Minibinder edits against a bacterial globin

The target was a bacterial globin with this sequence: MQALDPFGSIYAKVGSEKPFFSLVEAFYALVEQDEILRPLYPEDLTPAKEHLALFLIQRSGGRNTYSLERGHPRMRARHMPFKIGQKERDAWVKNMNQAIGETPEFTPHKEVMQDFFSEFATFMINQPH

The starting design was an 83-residue minibinder: GLTREEIKARFEELAEKLSPQEWHDAMAVIFAGPYLYGIENPSPEQEALLEFFKSLDGEEQNSFMDIGMEYWRNNPELRAINQ

In silico complex, binder last:
């Protein structure tokens, strides 16, 4: 049996939602102090935290918590586009890897999670340099 | 519900109607949520892909997202957007 979507199996192995919220809190605490990433986010990080936690719970195989409707920007009145280059991607991955290390429930799944977030962050680059 | 194969077939049918940038923008909305990304005046083809995603349940959405990353990995023109 092949692990075609290894991250999609993580929720079943962890067994609850709480570690995902802990991970996201740890991650955004690091973002708060990161001069490269902080400017990409609005002053109130609460919506970003909720959005990411709900996304990860569903994407890892948990309950259907993610909703495109819940946090979507207005199509015509959208906020200024974020510019995400290699520097921003690397900062994001660094902070996420640190947050994983601070969340003991994810220690057995560290490589799967780091690989997932590395690829995800690379996909999100929208500035070539 | 739909099988992974059925989702992949529909995904590819919709995706091939999109330019690389249009595809990337639609997938970025799906992955980052509308919280971080928006599309000003989305094309009908982008709307069709987004509406397909919205029509799926949670397990089907996970398959869709995994298929999307697979599509990206297998299409150098799409990966060039991130270069």

All structures and effects on binding described here were computed predictions, and none was measured.

1. With Asn82→Thr, in the binder's fifth helix, predicted binding was improved. Asparagine had rested against target Phe123 and hydrogen-bonded to the backbone of target Phe123 and Ile125. Threonine gave up those bonds and lay against both residues. Elsewhere, binder Tyr37 gained contact with target Asn126, and binder Phe53 with target Leu68. Threonine's methyl group may have suited this nonpolar patch better than an amide did. This design became the parent sequence.

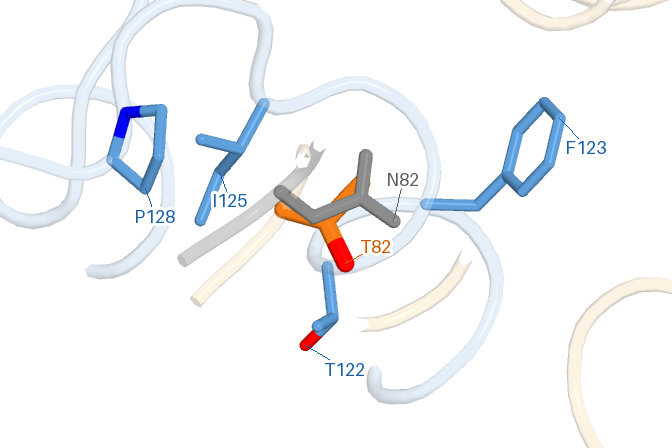
Asn82→Thr with target Thr122, Phe123, Ile125 and Pro128, showing the old side chain in gray, the new one in orange and target residues in blue. In every panel, a dashed line is a polar contact in that particular model; the text counts only contacts that most of the models share.

2. Tyr35→Ile, in the loop after the binder's second helix, left predicted binding unchanged. Tyrosine had leaned on target Pro47 and His51, whereas isoleucine only grazed target Met75. The ring's contacts apparently contributed little to the interface, and the parent sequence was retained.

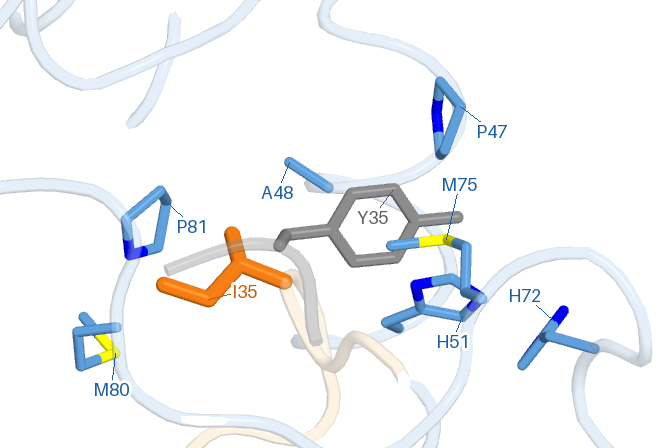
Tyr35→Ile among target residues including Pro47, His51, His72 and Met75.

3. The design carrying Met69→Gln, in the fourth helix, was predicted to bind much more weakly. Methionine had lain against target Glu119 and Phe123. Glutamine still met that phenylalanine and formed hydrogen bonds to target Arg59 and Glu119, while a salt bridge between binder Lys54 and target Glu69 disappeared. A polar amide must shed water to enter an interface, and the new bonds probably did not repay that cost beside an aromatic ring. Methionine stayed.

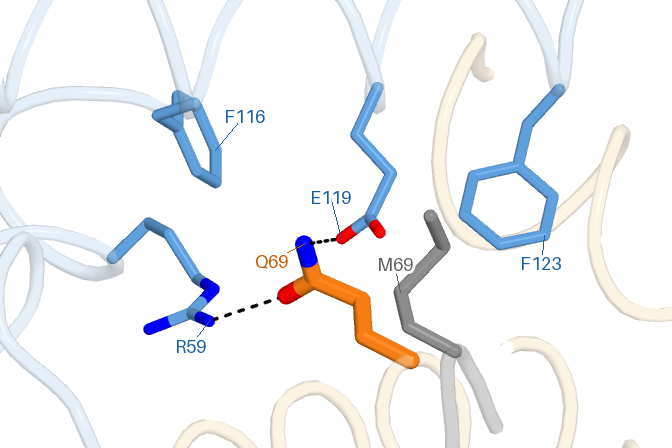
Met69→Gln beside target Arg59, Phe116, Glu119 and Phe123.

4. Glu59→Lys, a charge reversal in the fourth helix, was predicted to be harmless, though it brought no gain. Glutamate had only brushed target Asn64, and lysine found no lasting partner. Charge seemed to matter little at so peripheral a position, and the edit was not kept.

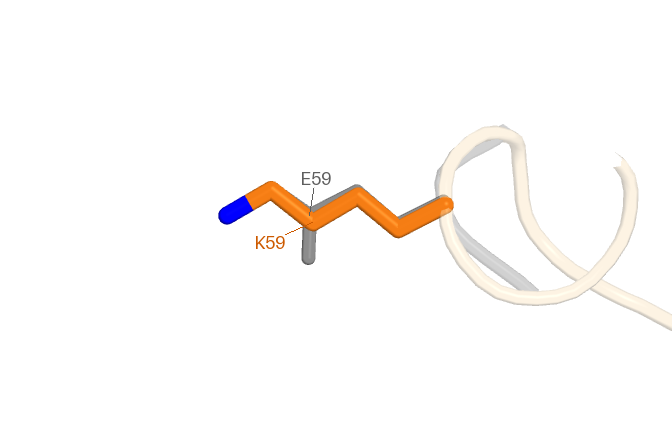
Glu59→Lys, with no target residue near enough to be drawn.

5. Gln83→Leu, at the binder's C-terminus, was expected to reduce affinity and was dropped. Glutamine had made marginal contact with target Pro128, and leucine did not settle against the target at all. Binder Tyr37 also stopped resting against target Asn126. An exposed nonpolar side chain may have disturbed the end of the binder, but these small changes did not clearly explain the result.

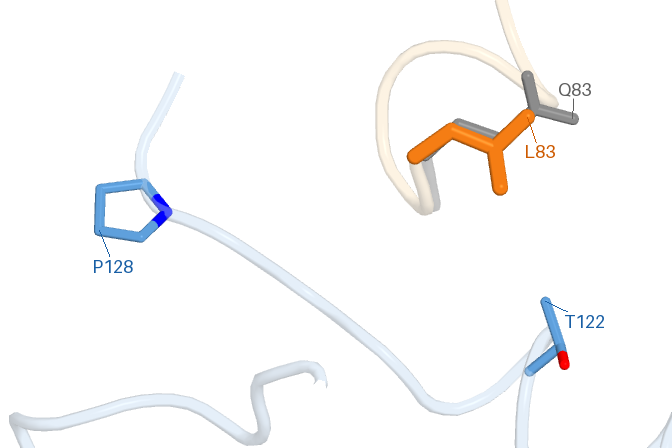
Gln83→Leu with target Thr122 and Pro128.

6. Predicted binding was sharply reduced by His24→Ile, in the second helix. Histidine had hydrogen-bonded to the backbone of target Phe123 and Ile125 while fitting against target Phe123 and Asn126. Isoleucine, whose side chain cannot form hydrogen bonds, merely skimmed target Ile125, and binder Ala28 lost its contact with target Met124. This stretch of target backbone appeared to need a polar partner, which the flat histidine ring supplied along with a close fit. The parent sequence kept histidine.

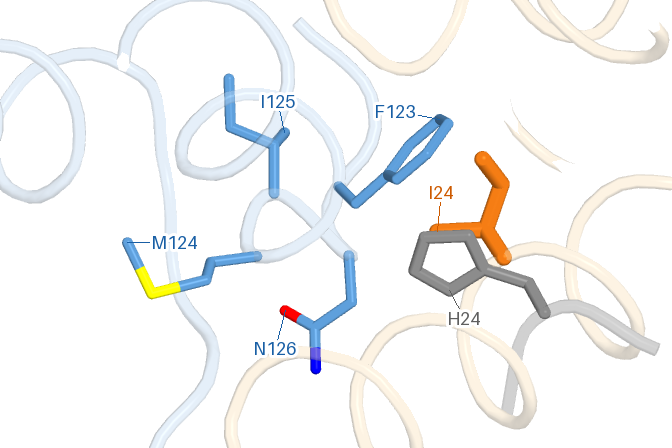
His24→Ile alongside target Phe123, Met124, Ile125 and Asn126.

7. Glu47→Lys, in the third helix, made no appreciable difference to predicted binding. Neither side chain held a consistent contact with the target. Binder Arg4 newly reached target Leu4, and the backbone of binder Gly33 formed a hydrogen bond to target Tyr66, but these additions brought no net benefit. The edit was not carried forward.

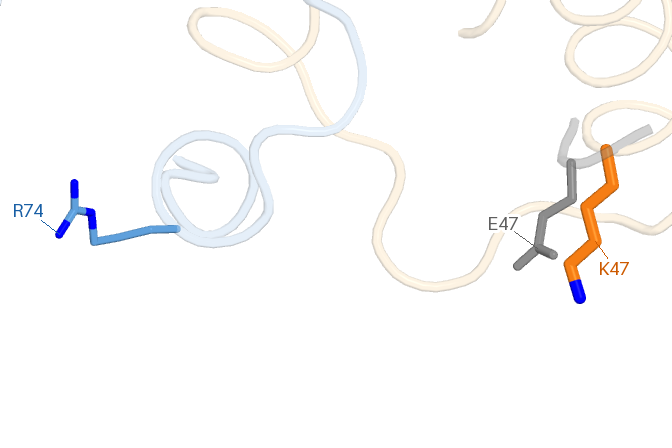
Glu47→Lys shown with target Arg74.

8. Ala32→Gly, near the end of the second helix, was expected to leave affinity about where it was. Alanine had touched target Met124 and hydrogen-bonded through its backbone to target His51. Glycine made only faint contact with these residues and with target Tyr66. The methyl group therefore seemed dispensable, although with nothing gained the parent sequence kept it.

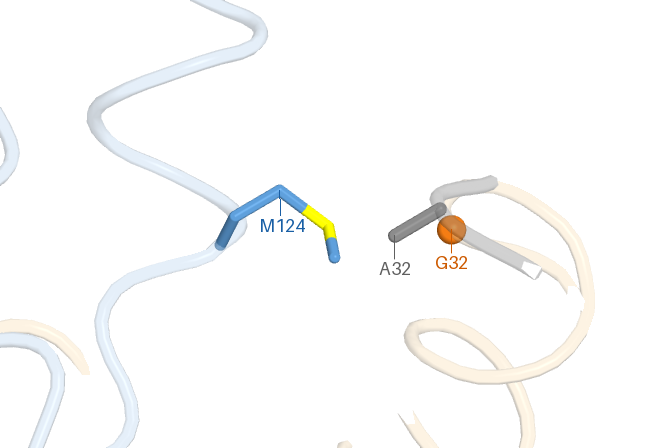
Ala32→Gly next to target Met124.

9. After Ile39→Ser, in the loop between the second and third helices, predicted binding was unchanged. Isoleucine had scarcely reached target Met75, and the smaller, polar serine had no persistent partner. Binder Tyr35 exchanged its contacts with target Pro47 and His51 for target Met75, which suggested that this loop could rearrange at little cost. The edit was set aside.

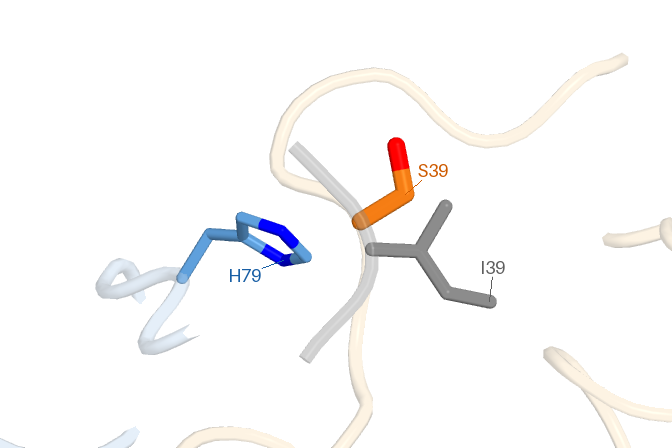
Ile39→Ser with target His79.

10. The design with Glu47→Asp was predicted to bind about as tightly as the parent sequence and did not replace it. The shorter acid, like glutamate, stayed clear of the target, while binder Leu36 traded target Tyr41 for target Phe82. Taken with design 7, this suggested that neither length nor charge mattered much at this third-helix position.

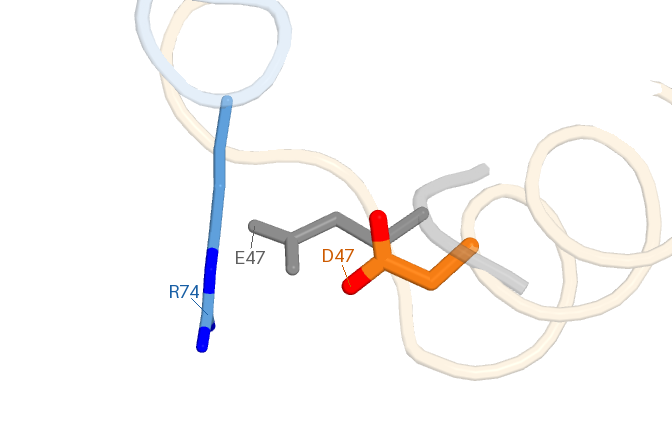
Glu47→Asp shown with target Arg74.

11. Met69→Lys, in the fourth helix, was predicted to be very harmful and was rejected. Lysine preserved methionine's contact with target Phe123 and formed a salt bridge with target Glu119, but it also brought a positive charge close to target Arg59. Binder Trp72 lost contact with target Glu119, as did binder Ala28 with target Met124. Repulsion may have contributed, yet neutral glutamine had also fared badly here. The simpler inference was that this site favored a nonpolar side chain despite its charged neighbors.

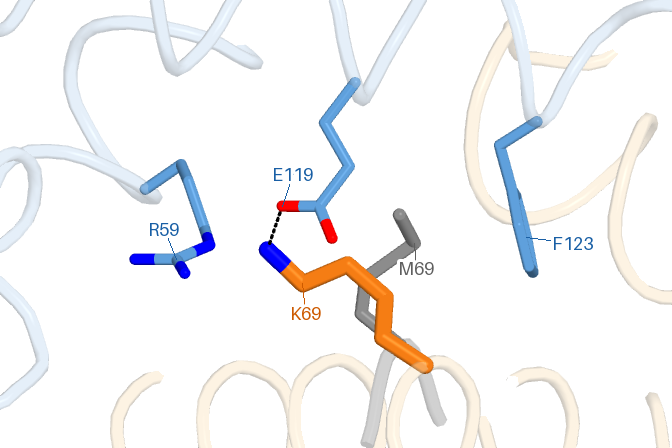
Met69→Lys among target Arg59, Glu119 and Phe123.

12. Ile30→His, in the second helix, reduced predicted binding. The backbone of isoleucine had hydrogen-bonded to target Tyr66, whereas histidine made only glancing contact with it. Binder Tyr35, Leu36 and Tyr37 also lost close contacts with target Pro47, Tyr41 and Asn126, respectively. Because histidine has the same backbone atoms, the effect was probably indirect, with the new side chain altering how the helix and following loop sat. Isoleucine was retained.

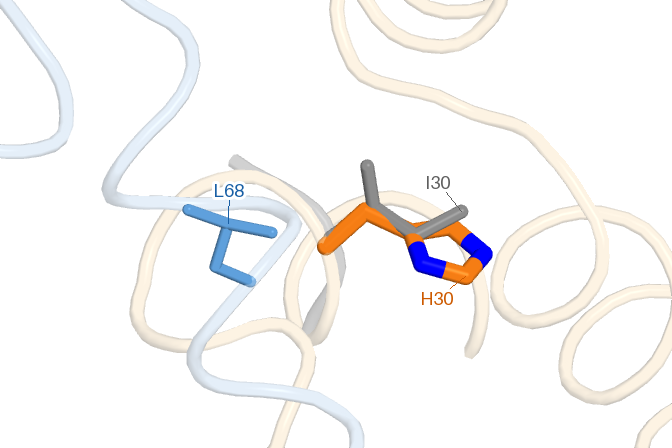
Ile30→His near target Leu68.

13. Phe31→Met, also in the second helix, was expected to enhance affinity. Phenylalanine had sat against target Phe55, Phe120 and Phe123, and methionine stayed against target Phe120 and Phe123 only. No new contact accounted for the gain. A flexible, nonpolar chain may simply have fitted among the target's aromatic rings more easily than another rigid ring. The edit joined Asn82→Thr in the new parent sequence.

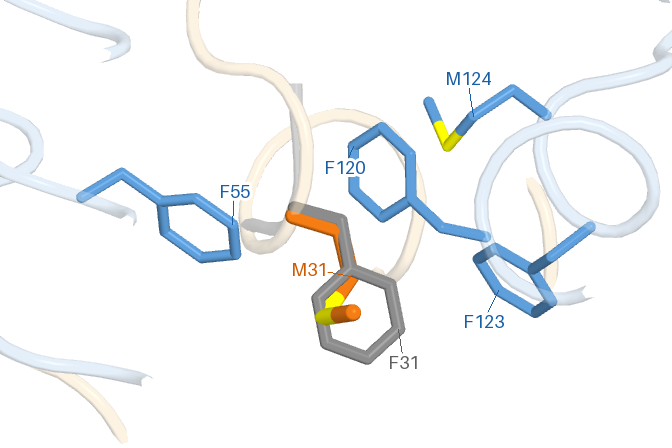
Phe31→Met with target Phe55, Phe120, Phe123 and Met124.

14. With Phe53→Ala, in the third helix, the design was predicted to bind far more weakly. The ring had covered target Tyr66 and Leu68, and alanine held neither. The binder shifted on the target, losing the hydrogen bonds from binder His24 to the backbone of target Ile125 and from the backbone of binder Ile30 to target Tyr66. The large nonpolar side chain probably helped to seat the whole binder, and it remained in the parent sequence.

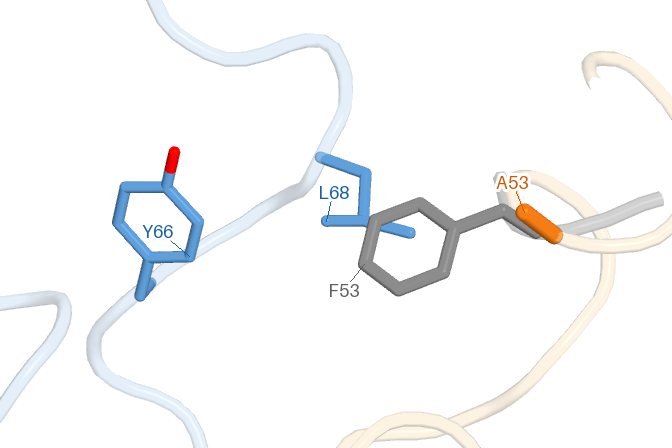
Phe53→Ala beside target Tyr66 and Leu68.

15. Trp72→Ile, in the fourth helix, was expected to reduce affinity greatly and was discarded. Tryptophan had spanned target Glu119, Thr122 and Phe123, while isoleucine hardly reached target Thr122 and Phe123. Binder His24 switched a hydrogen bond from the backbone of target Phe123 to that of target Thr122, and binder Thr82 came away from target Phe123. New contacts from binder Met69 to target Phe116 and Phe120 did not compensate. Nonpolar character alone seemed insufficient without the breadth of the indole ring.

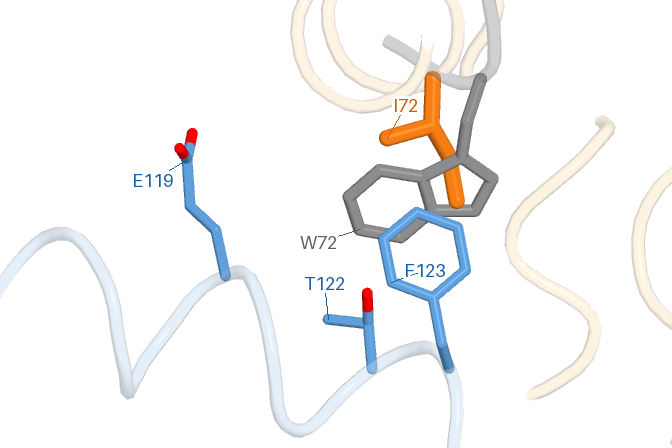
Trp72→Ile with target Glu119, Thr122 and Phe123.

16. Glu51→Asp, in the third helix, was predicted to be neutral and was not adopted. Neither acid engaged the target in a sustained way. Binder Tyr35 lost contact with target Pro47 and His72, and binder Phe53 with target Tyr66, so individual contacts could evidently lapse without a predicted penalty.

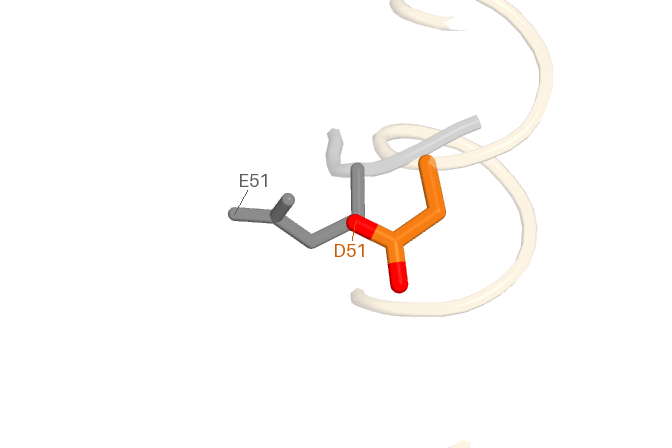
Glu51→Asp, with no target residue within drawing distance.

17. Predicted binding was essentially unchanged by Tyr35→Trp, in the loop after the second helix. In the current parent sequence, tyrosine had touched target Pro42, Pro47, Ala48, His51 and His72, whereas tryptophan lay against target Tyr41 instead. As with isoleucine in design 2, tyrosine's contacts proved replaceable, suggesting that a broad footprint need not mark an essential residue. The parent sequence stood.

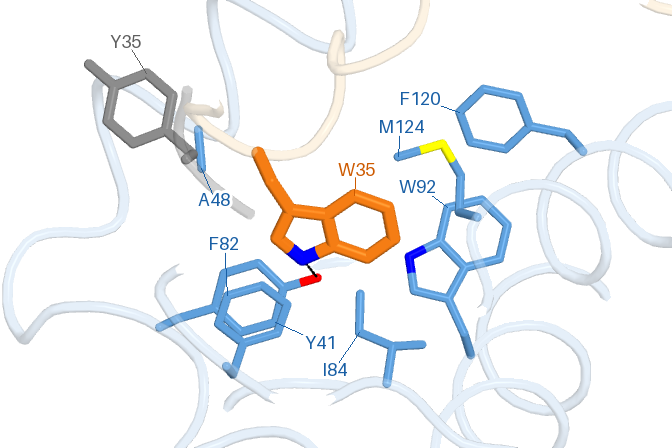
Tyr35→Trp among target residues including Tyr41, Ala48, Phe82 and Trp92.

18. Arg73→Glu, in the fourth helix, caused a large drop in predicted binding. Arginine had lain along target Glu119 and formed a salt bridge with it, and the edit put a negative charge beside that same acid. Binder Met31 also lost contact with target Phe120, and binder Asp66 with target Asp5. Turning attraction into repulsion was the likely cause, in contrast to the tolerated charge reversals at binder positions 47 and 59, which had no salt bridge to the target to lose. Arginine was kept.

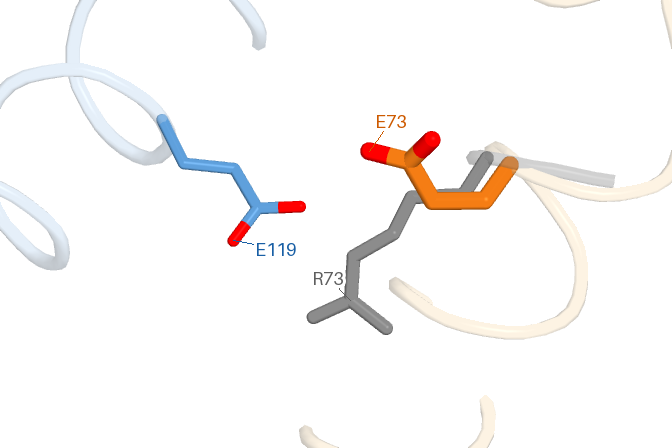
Arg73→Glu next to target Glu119.

19. Tyr37→Glu, in the loop after the second helix, was predicted to be harmless but no improvement. Tyrosine had nestled against target Pro81, Ile84, Met124 and Asn126 and hydrogen-bonded to the backbone of target Met124. Glutamate only brushed target Arg78 and His79, and binder His24 lost its bond to the backbone of target Ile125. The contacts did not explain why so much could be given up without penalty. The edit was not retained.

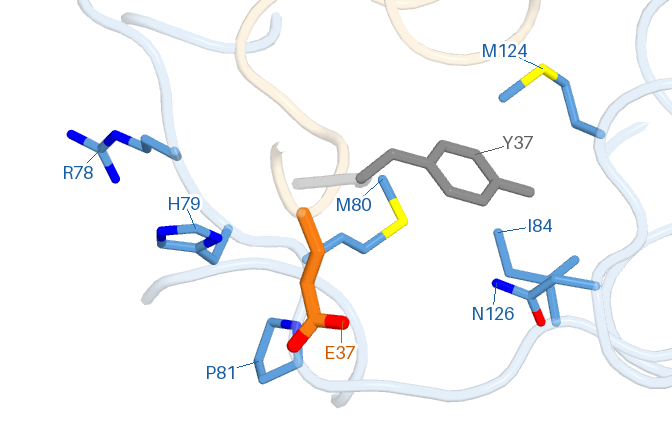
Tyr37→Glu with target residues including Arg78, His79, Pro81, Ile84, Met124 and Asn126.

The best design overall was design 13, carrying Phe31→Met/Asn82→Thr. It was predicted to bind more tightly than the starting design, and its interface was modelled with confidence.

Its sequence was: GLTREEIKARFEELAEKLSPQEWHDAMAVIMAGPYLYGIENPSPEQEALLEFFKSLDGEEQNSFMDIGMEYWRNNPELRAITQ

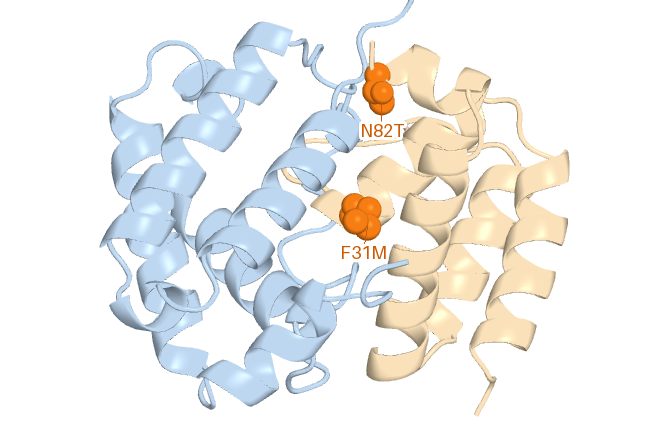
The whole final complex, with the target in pale blue, the binder in pale orange and the side chains of Phe31→Met/Asn82→Thr as orange spheres.

The predictions favored a binder that surrounded target Phe123 with well-fitted, largely nonpolar side chains. On the binder, this meant methionine over phenylalanine at position 31, methionine over glutamine or lysine at 69, a broad tryptophan ring at 72 and threonine over asparagine at 82. A large nonpolar side chain at binder position 53 supported a separate patch at target Tyr66 and Leu68, and isoleucine was preferred to histidine at binder position 30. The favored polar residues had specific partners: binder His24 bonded to the target backbone at Phe123 and Ile125, and binder Arg73 paired with target Glu119. Binder Trp23, Met27, Gln61, Asn62, Met65 and Asp66 also lined the interface, but they were never edited, so their preferences remained unknown.

The predictions disfavored shrinking binder Phe53 or Trp72, removing the hydrogen-bonding ring of binder His24, placing an acid at binder position 73 and ending the binder with leucine. They also disfavored a polar side chain at binder position 69, even when it added hydrogen bonds or a salt bridge. The edits tried at binder positions 32, 35, 37, 39, 47, 51 and 59 were tolerated without gain, leaving the fit around target Phe123 as the place where predicted binding was improved.